User: A cysteine, the first of a closely spaced pair, lies just ahead of a helix in this site on a heavy-metal transporter from Enterococcus. The binder is an antibody Fv.

Target, possibly a single domain: MTSYMQTVSIDGMKCTGCATTVRNTLETNKPLSVEKIDLKKGIVTFKTDSRLSLTLINQLLKDTKYTATKEFN

Starting design: VH: QVQLVQSGAEVKKPGSSVKVSCKASGYTFTEFNIHWVRQAPGQGLEWMGIINPYDGDTYYNQRFKGRVTITADESTSTAYMELSSLRSEDTAVYYCAREWDDTTPLAYWGQGTLVTVSS VL: DIVMTQTPLSLSVTPGQPASISCRSSQSLVSSNGYKNLHWYLQKPGQSPQLLIYKASNRFSGVPDRFSGSGSGTDFTLKISRVEAEDVGVYYCMQYVGLRVTFGQGTKLEIK

A model of the two together, with the target as the first chain:
């Protein structure tokens, strides 16, 4: 199974509780696993079985106040 | 040291509301989420909901939707759980609990608050 | 909704003997990177619940090494290698995915 690693900026993460919400919401998608959250930079790194667009990531976050704004290569 | 200290036991009549407090100390209150869990006499644990004290975001167990309101007051480092339209089956010990980190939930627990609903 | 089912619901054990508690979930609790979103709690008589095992197999601070957790997918086990009198209480498995917490029904452990 091919594994993809993506790093995105997510606005609004200011605390560990914020990180909990983002991790939990993203991981509702079973192929997705959050590898790291950097609160200082507002960055999430996650692994999937297929690469996700920012549009799809934001669909996962739609019921939260958090928004993915940029993907890093 | 992390502490969660809850308000004292309450006796309520059916149809009324109860508001239980949970005062946090030993850490930055807005940094971690607070959960509420209850336990009826002789029964298991039932999750009620969660609040992020940083921004007030809440998520509730659907079983309680419409009857439970969870709030947080940063100025007093206190979370609250209010349960309305009380019934006798709401007789339970109510706990607040804090996560340890973003991957490890419910590590620190309050002492519990007994709420008795009786005619 | 993820349903958590514990077996047995009650367990009576002679001191010094092992005990084993099973927890089955209605959906996999394992993410693609192997993270196991399953936790174990003990509630001793008259006390608040306490975290024993997090992420299926990690002992929380201060938990004796006679407690161990294992499992993957939908099947998880808590083992006590040698039961002591202080281990009496109710054991709960718990999952936390999608901003929803679900507990198993509990397993009451007693000393025979």
């Amino acid at each position: 199974m091919t594994s993809y690693m993506q790093t995105v900026s997510i606005d609004g993460m200011k605390c560990t509780g914020c990180a909990t919400t983002v991790r939990n919401t993203l991981e509702t998608n079973k192929p997705l696993s959050v590898e790291k959250i950097d609160l200082k930079k507002g960055i999430v790194t996650f692994k999937t079985d297929s690469r996700l667009s920012l549009t799809l990531i934001n669909q996962l976050l739609k019921d939260t106040k958090y928004t993915a704004t940029k993907e890093f290569n | 040291q992390v502490q969660l200290v809850q308000s004292g036991a309450e006796v309520k009549k059916p149809g009324s509301s109860v508001k239980v407090s949970c005062k946090a100390s030993g850490y930055t209150f807005t940094e971690f989420n607070i959960h509420w869990v209850r336990q009826a006499p002789g029964q298991g644990l039932e999750w009620m909901g969660i609040i992020n004290p940083y921004d007030g975001d809440t998520y509730y167990n659907q079983r309680f939707k419409g009857r439970v309101t969870i709030t947080a007051d940063e100025s007093t480092s206190t979370a609250y759980m209010e349960l309305s339209s009380l019934r006798s089956e709401d007789t339970a010990v109510y706990y607040c609990a804090r996560e340890w980190d973003d991957t490890t939930p419910l590590a620190y627990w309050g002492q519990g608050t007994l709420v008795t609903v009786s005619s | 909704d993820i349903v958590m089912t514990q077996t047995p619901l009650s367990l009576s054990v002679t001191p010094g003997q092992p005990a084993s508690i099973s927890c089955r979930s209605s959906q996999s609790l394992v993410s693609s990177n192997g993270y196991k979103n399953l936790h174990w709690y003990l509630q001793k008589p008259g006390q608040s619940p306490q975290l024993l095992i997090y992420k299926a197999s990690n002992r929380f601070s201060g938990v004796p090494d006679r407690f161990s957790g294992s499992g993957s997918g939908t099947d998880f086990t808590l083992k006590i290698s040698r039961v002591e009198a202080e281990d009496v209480g109710v054991y709960y498995c718990m999952q936390y995915v999608g901003l929803r917490v679900t507990f198993g029904q509990g397993t009451k452990l007693e000393i025979k």

How should I read the comparisons?

Advisor: Every structure and binding outcome here is a computational prediction, not a measurement. Each variant is compared with the incumbent, the best design so far. Numbering is sequential along each chain; antibody residues are marked VH or VL, and unmarked residues are the target's.

User: VH E99 in CDR-H3 rests against T20 and hydrogen-bonds to it. Does VH E99->L favour binding or disfavour it?

Advisor: It strongly disfavours predicted binding. No reliable pose emerges, but leucine cannot accept a hydrogen bond from the threonine hydroxyl, which may explain the loss.

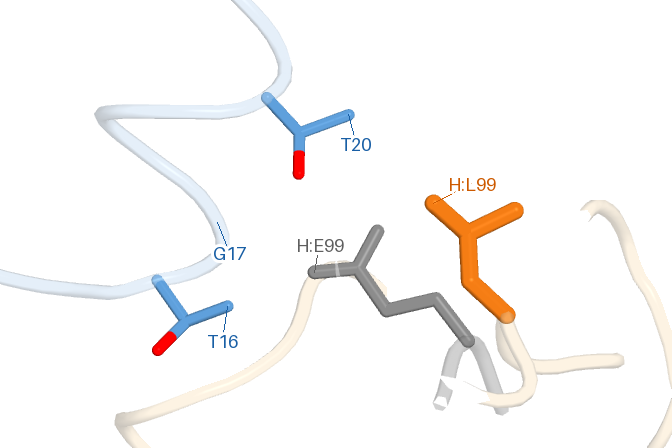
VH E99->L near T16, G17 and T20, with the old side chain gray, the new one orange and target residues blue. Only one of the repeated predictions is pictured each time, with dashes for its possible hydrogen bonds; the text follows the consensus of the predictions, so the two can differ.

User: VH N52 grazes C15, G17, C18 and Y66, while VH D101 brushes T16 and T20. Tighter or looser binding after VH N52->Y with VH D101->G?

Advisor: Looser, by prediction, with the pose unresolved. Tyrosine might crowd the cysteines, or glycine might slacken CDR-H3; the effects cannot be separated.

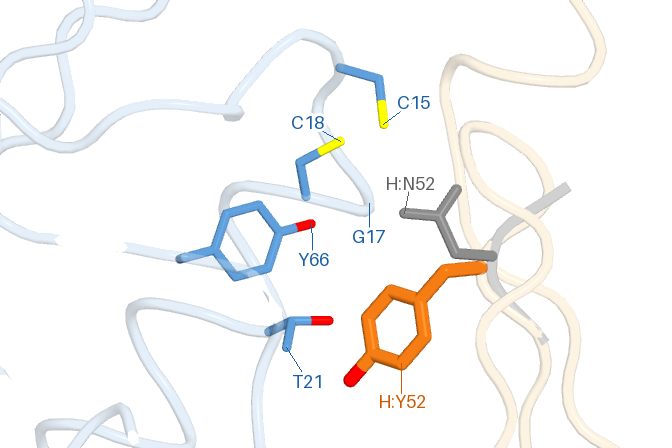
VH N52->Y, laid onto the earlier design's pose, near C15, G17, C18, T21 and Y66.

User: VH E31 in CDR-H1 lies against C15 and T16, hydrogen-bonding to T16 through its side chain and to T16 and G17 backbone to backbone. Is VH E31->M likely to harm binding?

Advisor: Yes, it is predicted to be harmful. The new contacts are uncertain, but methionine offers similar length without the carboxylate, suggesting that the polar bonds to T16 matter.

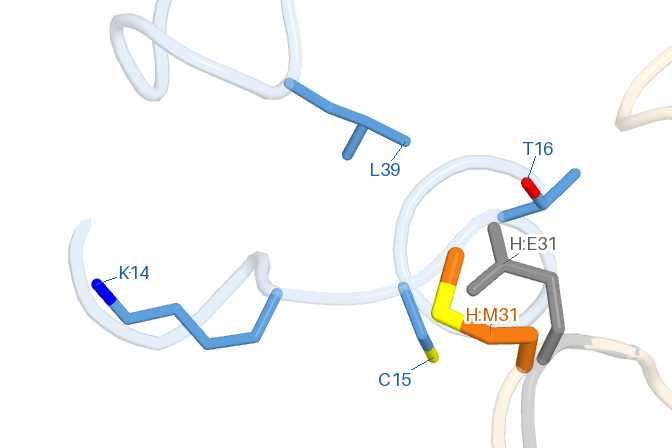
VH E31->M beside K14, C15, T16 and L39.

User: VL Y35 in CDR-L1 has no consistent target contact. Is the VL Y35->F variant worse at binding than the incumbent?

Advisor: No, it is computed to be about equivalent. Phenylalanine makes no lasting contact either, so the hydroxyl seems dispensable. The mutation is not kept.

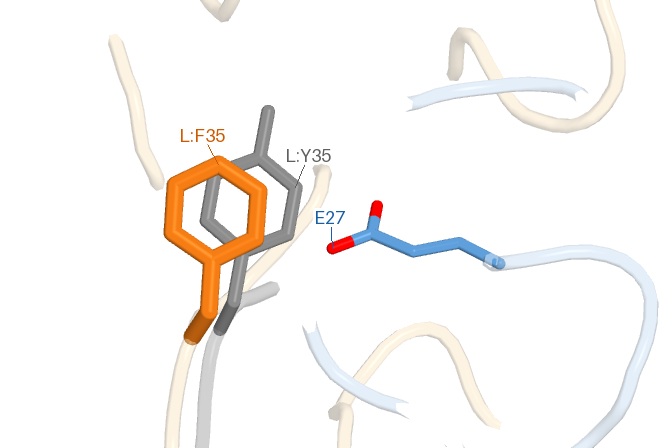
VL Y35->F with E27.

User: VH E31->F and VH E99->H together replace the glutamates bonded to T16 and T20. Is this variant worth pursuing for binding?

Advisor: No, it is predicted to bind worse. There is no dependable pose to inspect. Losing carboxylates beside threonines is a plausible cause, consistent with the earlier single mutations.

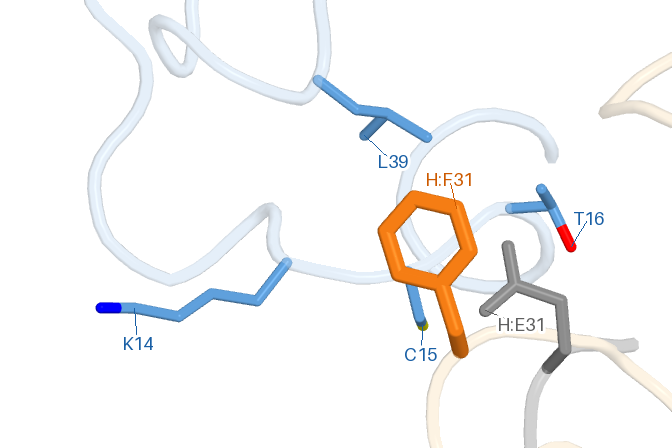
VH E31->F beside K14, C15, T16 and L39.

User: The backbone of VL G98 in CDR-L3 hydrogen-bonds to N24. Does VL G98->Y favour binding or disfavour it?

Advisor: It disfavours modelled binding and leaves the placement uncertain. The loop may need glycine's backbone freedom, or may lack room for a ring against the helix.

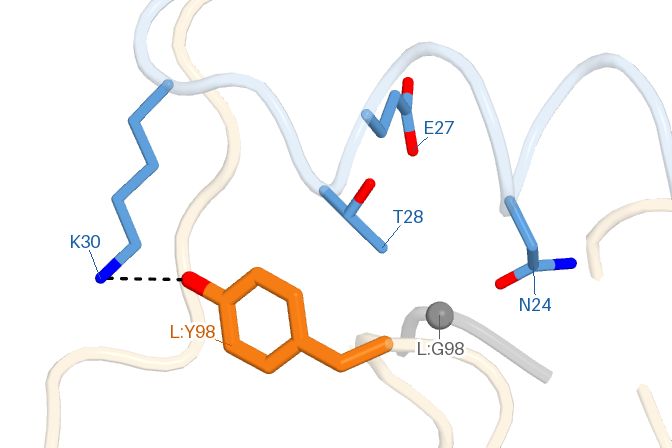
VL G98->Y near N24, E27, T28 and K30.

User: VH N52 in CDR-H2 only skims the cysteine pair, G17 and Y66. Tighter or looser after VH N52->F alone?

Advisor: Much looser, the prediction says, with no trustworthy pose. Both variants with a ring here lose ground, so this spot may suit only a small polar side chain.

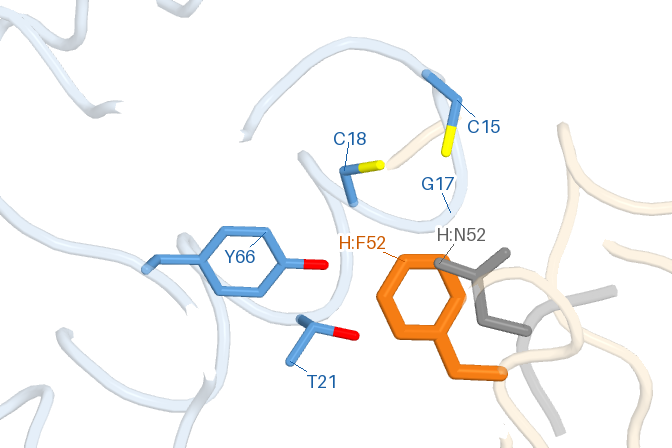
VH N52->F near C15, G17, C18, T21 and Y66.

User: VH T103 leans on R23. VL L99 contacts T21 and N24, its backbone hydrogen-bonding to N24. Is VH T103->I with VL L99->N likely to be harmful?

Advisor: No, the predicted benefit is large, and both mutations enter the new incumbent. VH I103 still meets R23, and VL N99 hydrogen-bonds to T25, although VH Y59 leaves T21 and VL Y96 leaves N24. Isoleucine may suit arginine's aliphatic stem, and asparagine the polar helix face, but neither earns separate credit.

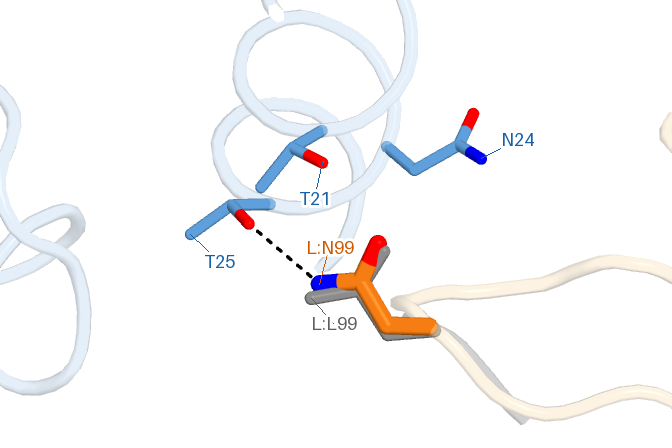
VL L99->N beside T21, N24 and T25.

User: VL N99 now bonds to T25. Is the VL N99->Y variant worse at binding than this incumbent?

Advisor: Yes, it is predicted to be worse. Tyrosine lies against N24 without the T25 bond. CDR-L1 gains hydrogen bonds to S33 and V34, but VH I103 loses R23, and the backbone bonds from VL S28 to K30 and VL G98 to N24 disappear. The ring may displace neighbouring loops.

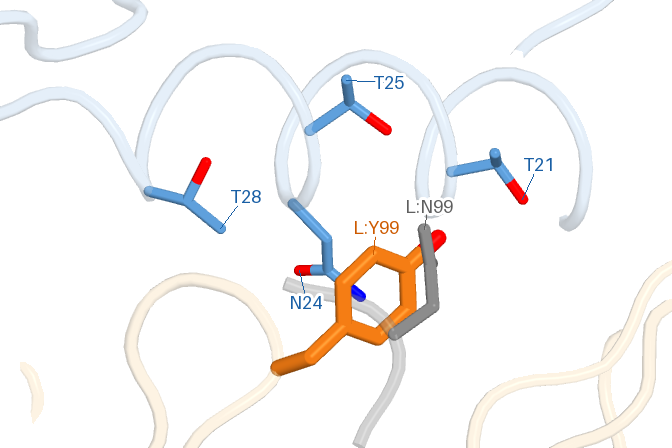
VL N99->Y with T21, N24, T25 and T28.

User: VH D102 in CDR-H3 touches A19 and T20, and holds R23 by a salt bridge and a backbone hydrogen bond. Is VH D102->I worth pursuing?

Advisor: No, its computed binding is far worse. Isoleucine touches T16, A19 and R23 but cannot pair with arginine's charge, probably the main cost. New contacts with T21 and N24 form elsewhere, while VH E99 fits less closely against T20 and the VL backbone bonds to K30 and N24 go.

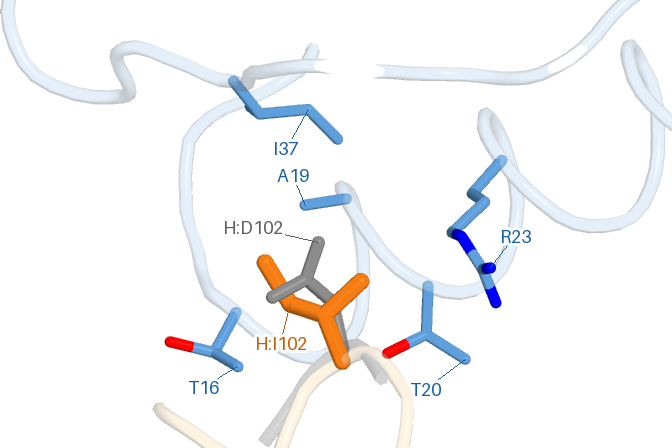
VH D102->I among T16, A19, T20, R23 and I37.

User: VH N33 in CDR-H1 sits against G17 and hydrogen-bonds to its backbone; VH I103 contacts R23. Does VH N33->F with VH I103->T favour binding or disfavour it?

Advisor: It heavily disfavours predicted binding, and no clear pose results. Glycine leaves the target backbone exposed to a small amide, where phenylalanine may not fit. The reversion to threonine could also contribute.

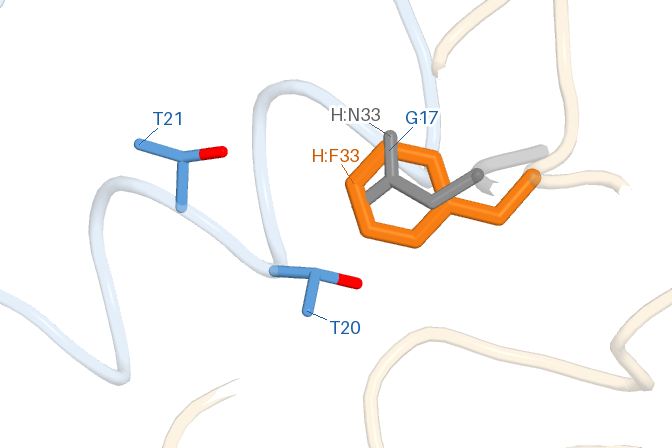
VH N33->F near G17, T20 and T21.

User: VH D102->P replaces the aspartate that touches A19 and T20 and pairs with R23. Tighter or looser?

Advisor: Far looser in the model. Proline contacts just T16; VH Y59 regains T21, and VL S28 loses its bond to K30. Both replacements tried here remove the salt bridge, strengthening the inference that the charge matters.

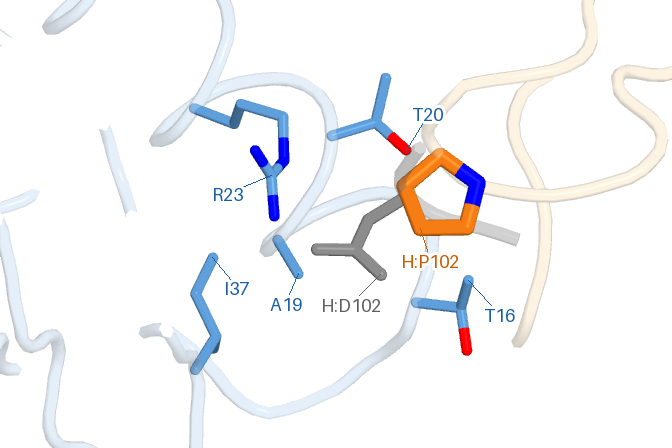
VH D102->P among T16, A19, T20, R23 and I37.

User: VH Y54 in CDR-H2 lies over K14 and C15. Is VH Y54->H likely to harm binding?

Advisor: No, it is predicted to be roughly neutral. Histidine covers the same residues, so either flat ring seems adequate. The incumbent keeps its tyrosine.

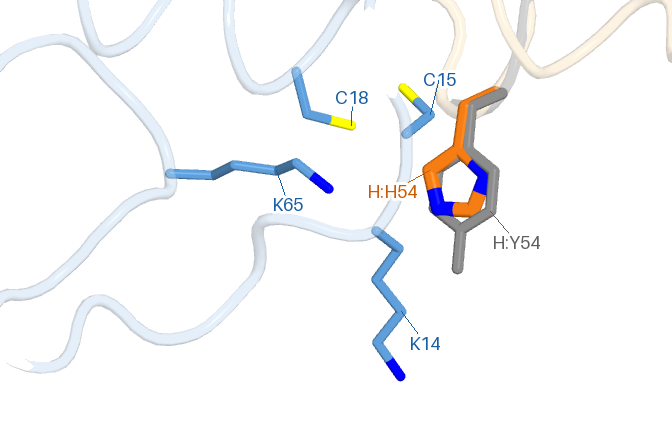
VH Y54->H beside K14, C15, C18 and K65.

User: VH E31 engages C15, T16 and G17, while VL Y35 only brushes R23, E27, S33, V34 and E35. Is the variant with VH E31->Y and VL Y35->R worse than the incumbent?

Advisor: Yes, its expected binding is worse. VH Y31 keeps the packing and backbone bonds but loses the side-chain bonds to T16. VL R35 pairs with E27 and bonds to the V34 backbone, yet approaches the positive R23. Other VL hydrogen bonds form with S33, E35 and N24 as the backbone bonds to K30 and N24 vanish. Either the missing glutamate or charge repulsion could outweigh the gains.

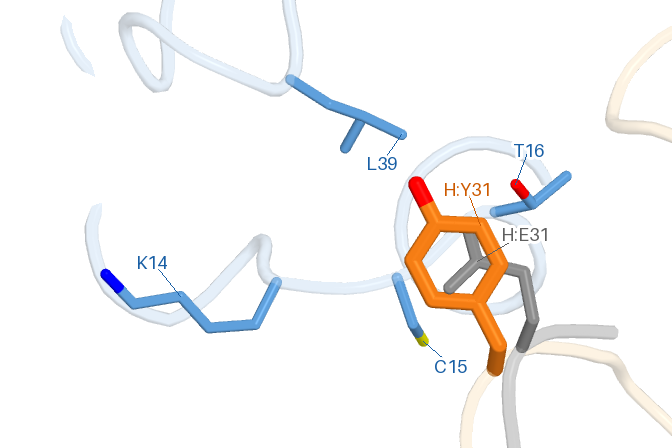
VH E31->Y beside K14, C15, T16 and L39.

User: VH T30 just reaches C15, and VH D101 grazes T16 and T20. Is VH T30->I with VH D101->S worth pursuing?

Advisor: No, it is modelled to bind worse. Both new residues make the same marginal contacts, which leaves the loss unexplained.

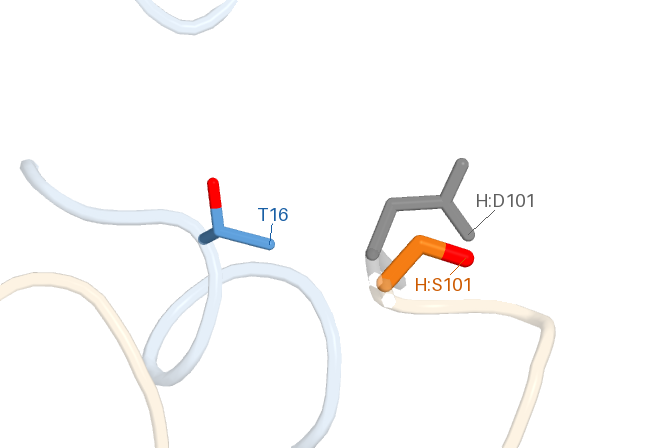
VH D101->S near T16.

User: VL V30 in CDR-L1 has only a glancing contact with K30. Does VL V30->Q favour binding or disfavour it?

Advisor: It favours predicted binding and joins the incumbent. Glutamine itself still hardly reaches K30. However, VL S31 gains a hydrogen bond to the L32 backbone, and VH Y59 and VL N99 settle against T21, while VL G98 loses its earlier bond to N24. The benefit may be indirect, through loop positioning.

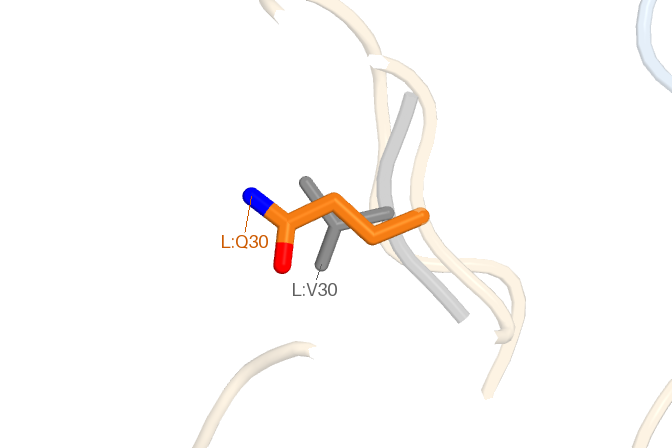
VL V30->Q, with no target residue close enough to be drawn.

User: Which design is best overall?

Advisor: The one carrying VH T103->I, VL L99->N and VL V30->Q. It is predicted to bind far better than the start, with moderate confidence in the modelled interface.

Final design: VH: QVQLVQSGAEVKKPGSSVKVSCKASGYTFTEFNIHWVRQAPGQGLEWMGIINPYDGDTYYNQRFKGRVTITADESTSTAYMELSSLRSEDTAVYYCAREWDDITPLAYWGQGTLVTVSS VL: DIVMTQTPLSLSVTPGQPASISCRSSQSLQSSNGYKNLHWYLQKPGQSPQLLIYKASNRFSGVPDRFSGSGSGTDFTLKISRVEAEDVGVYYCMQYVGNRVTFGQGTKLEIK

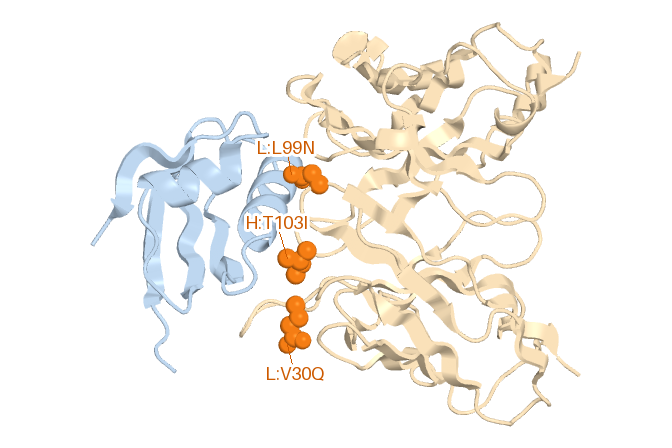
The whole final complex, target pale blue and binder pale orange, with side chains that differ from the start as orange spheres.

User: What does this target want from a binder?

Advisor: The predictions favour polar partners for the cysteine loop and the threonine-rich helix. The clearest support is for acidic side chains: VH E31 at T16, VH E99 at T20 and VH D102 at R23. They also favour keeping small residues where the approach seems close, namely VH N52 by the cysteines, VL G98, which ends up bonded backbone to backbone with N24, and, less certainly, VH N33 at G17.

Isoleucine at VH 103 against R23 and asparagine at VL 99 against T25 are favoured as a pair, and glutamine at VL 30 seems to help from the edge. VH 54 accepts tyrosine or histidine over K14 and C15. The salt bridge from VH D55 to K65 persists, but no variant tests it.

The predictions argue against exchanging the key carboxylates for hydrophobic groups, and against aromatic rings at VH 52, VL 98 or VL 99. A positive charge near R23 may also be worth avoiding, though that evidence comes only from a combined variant.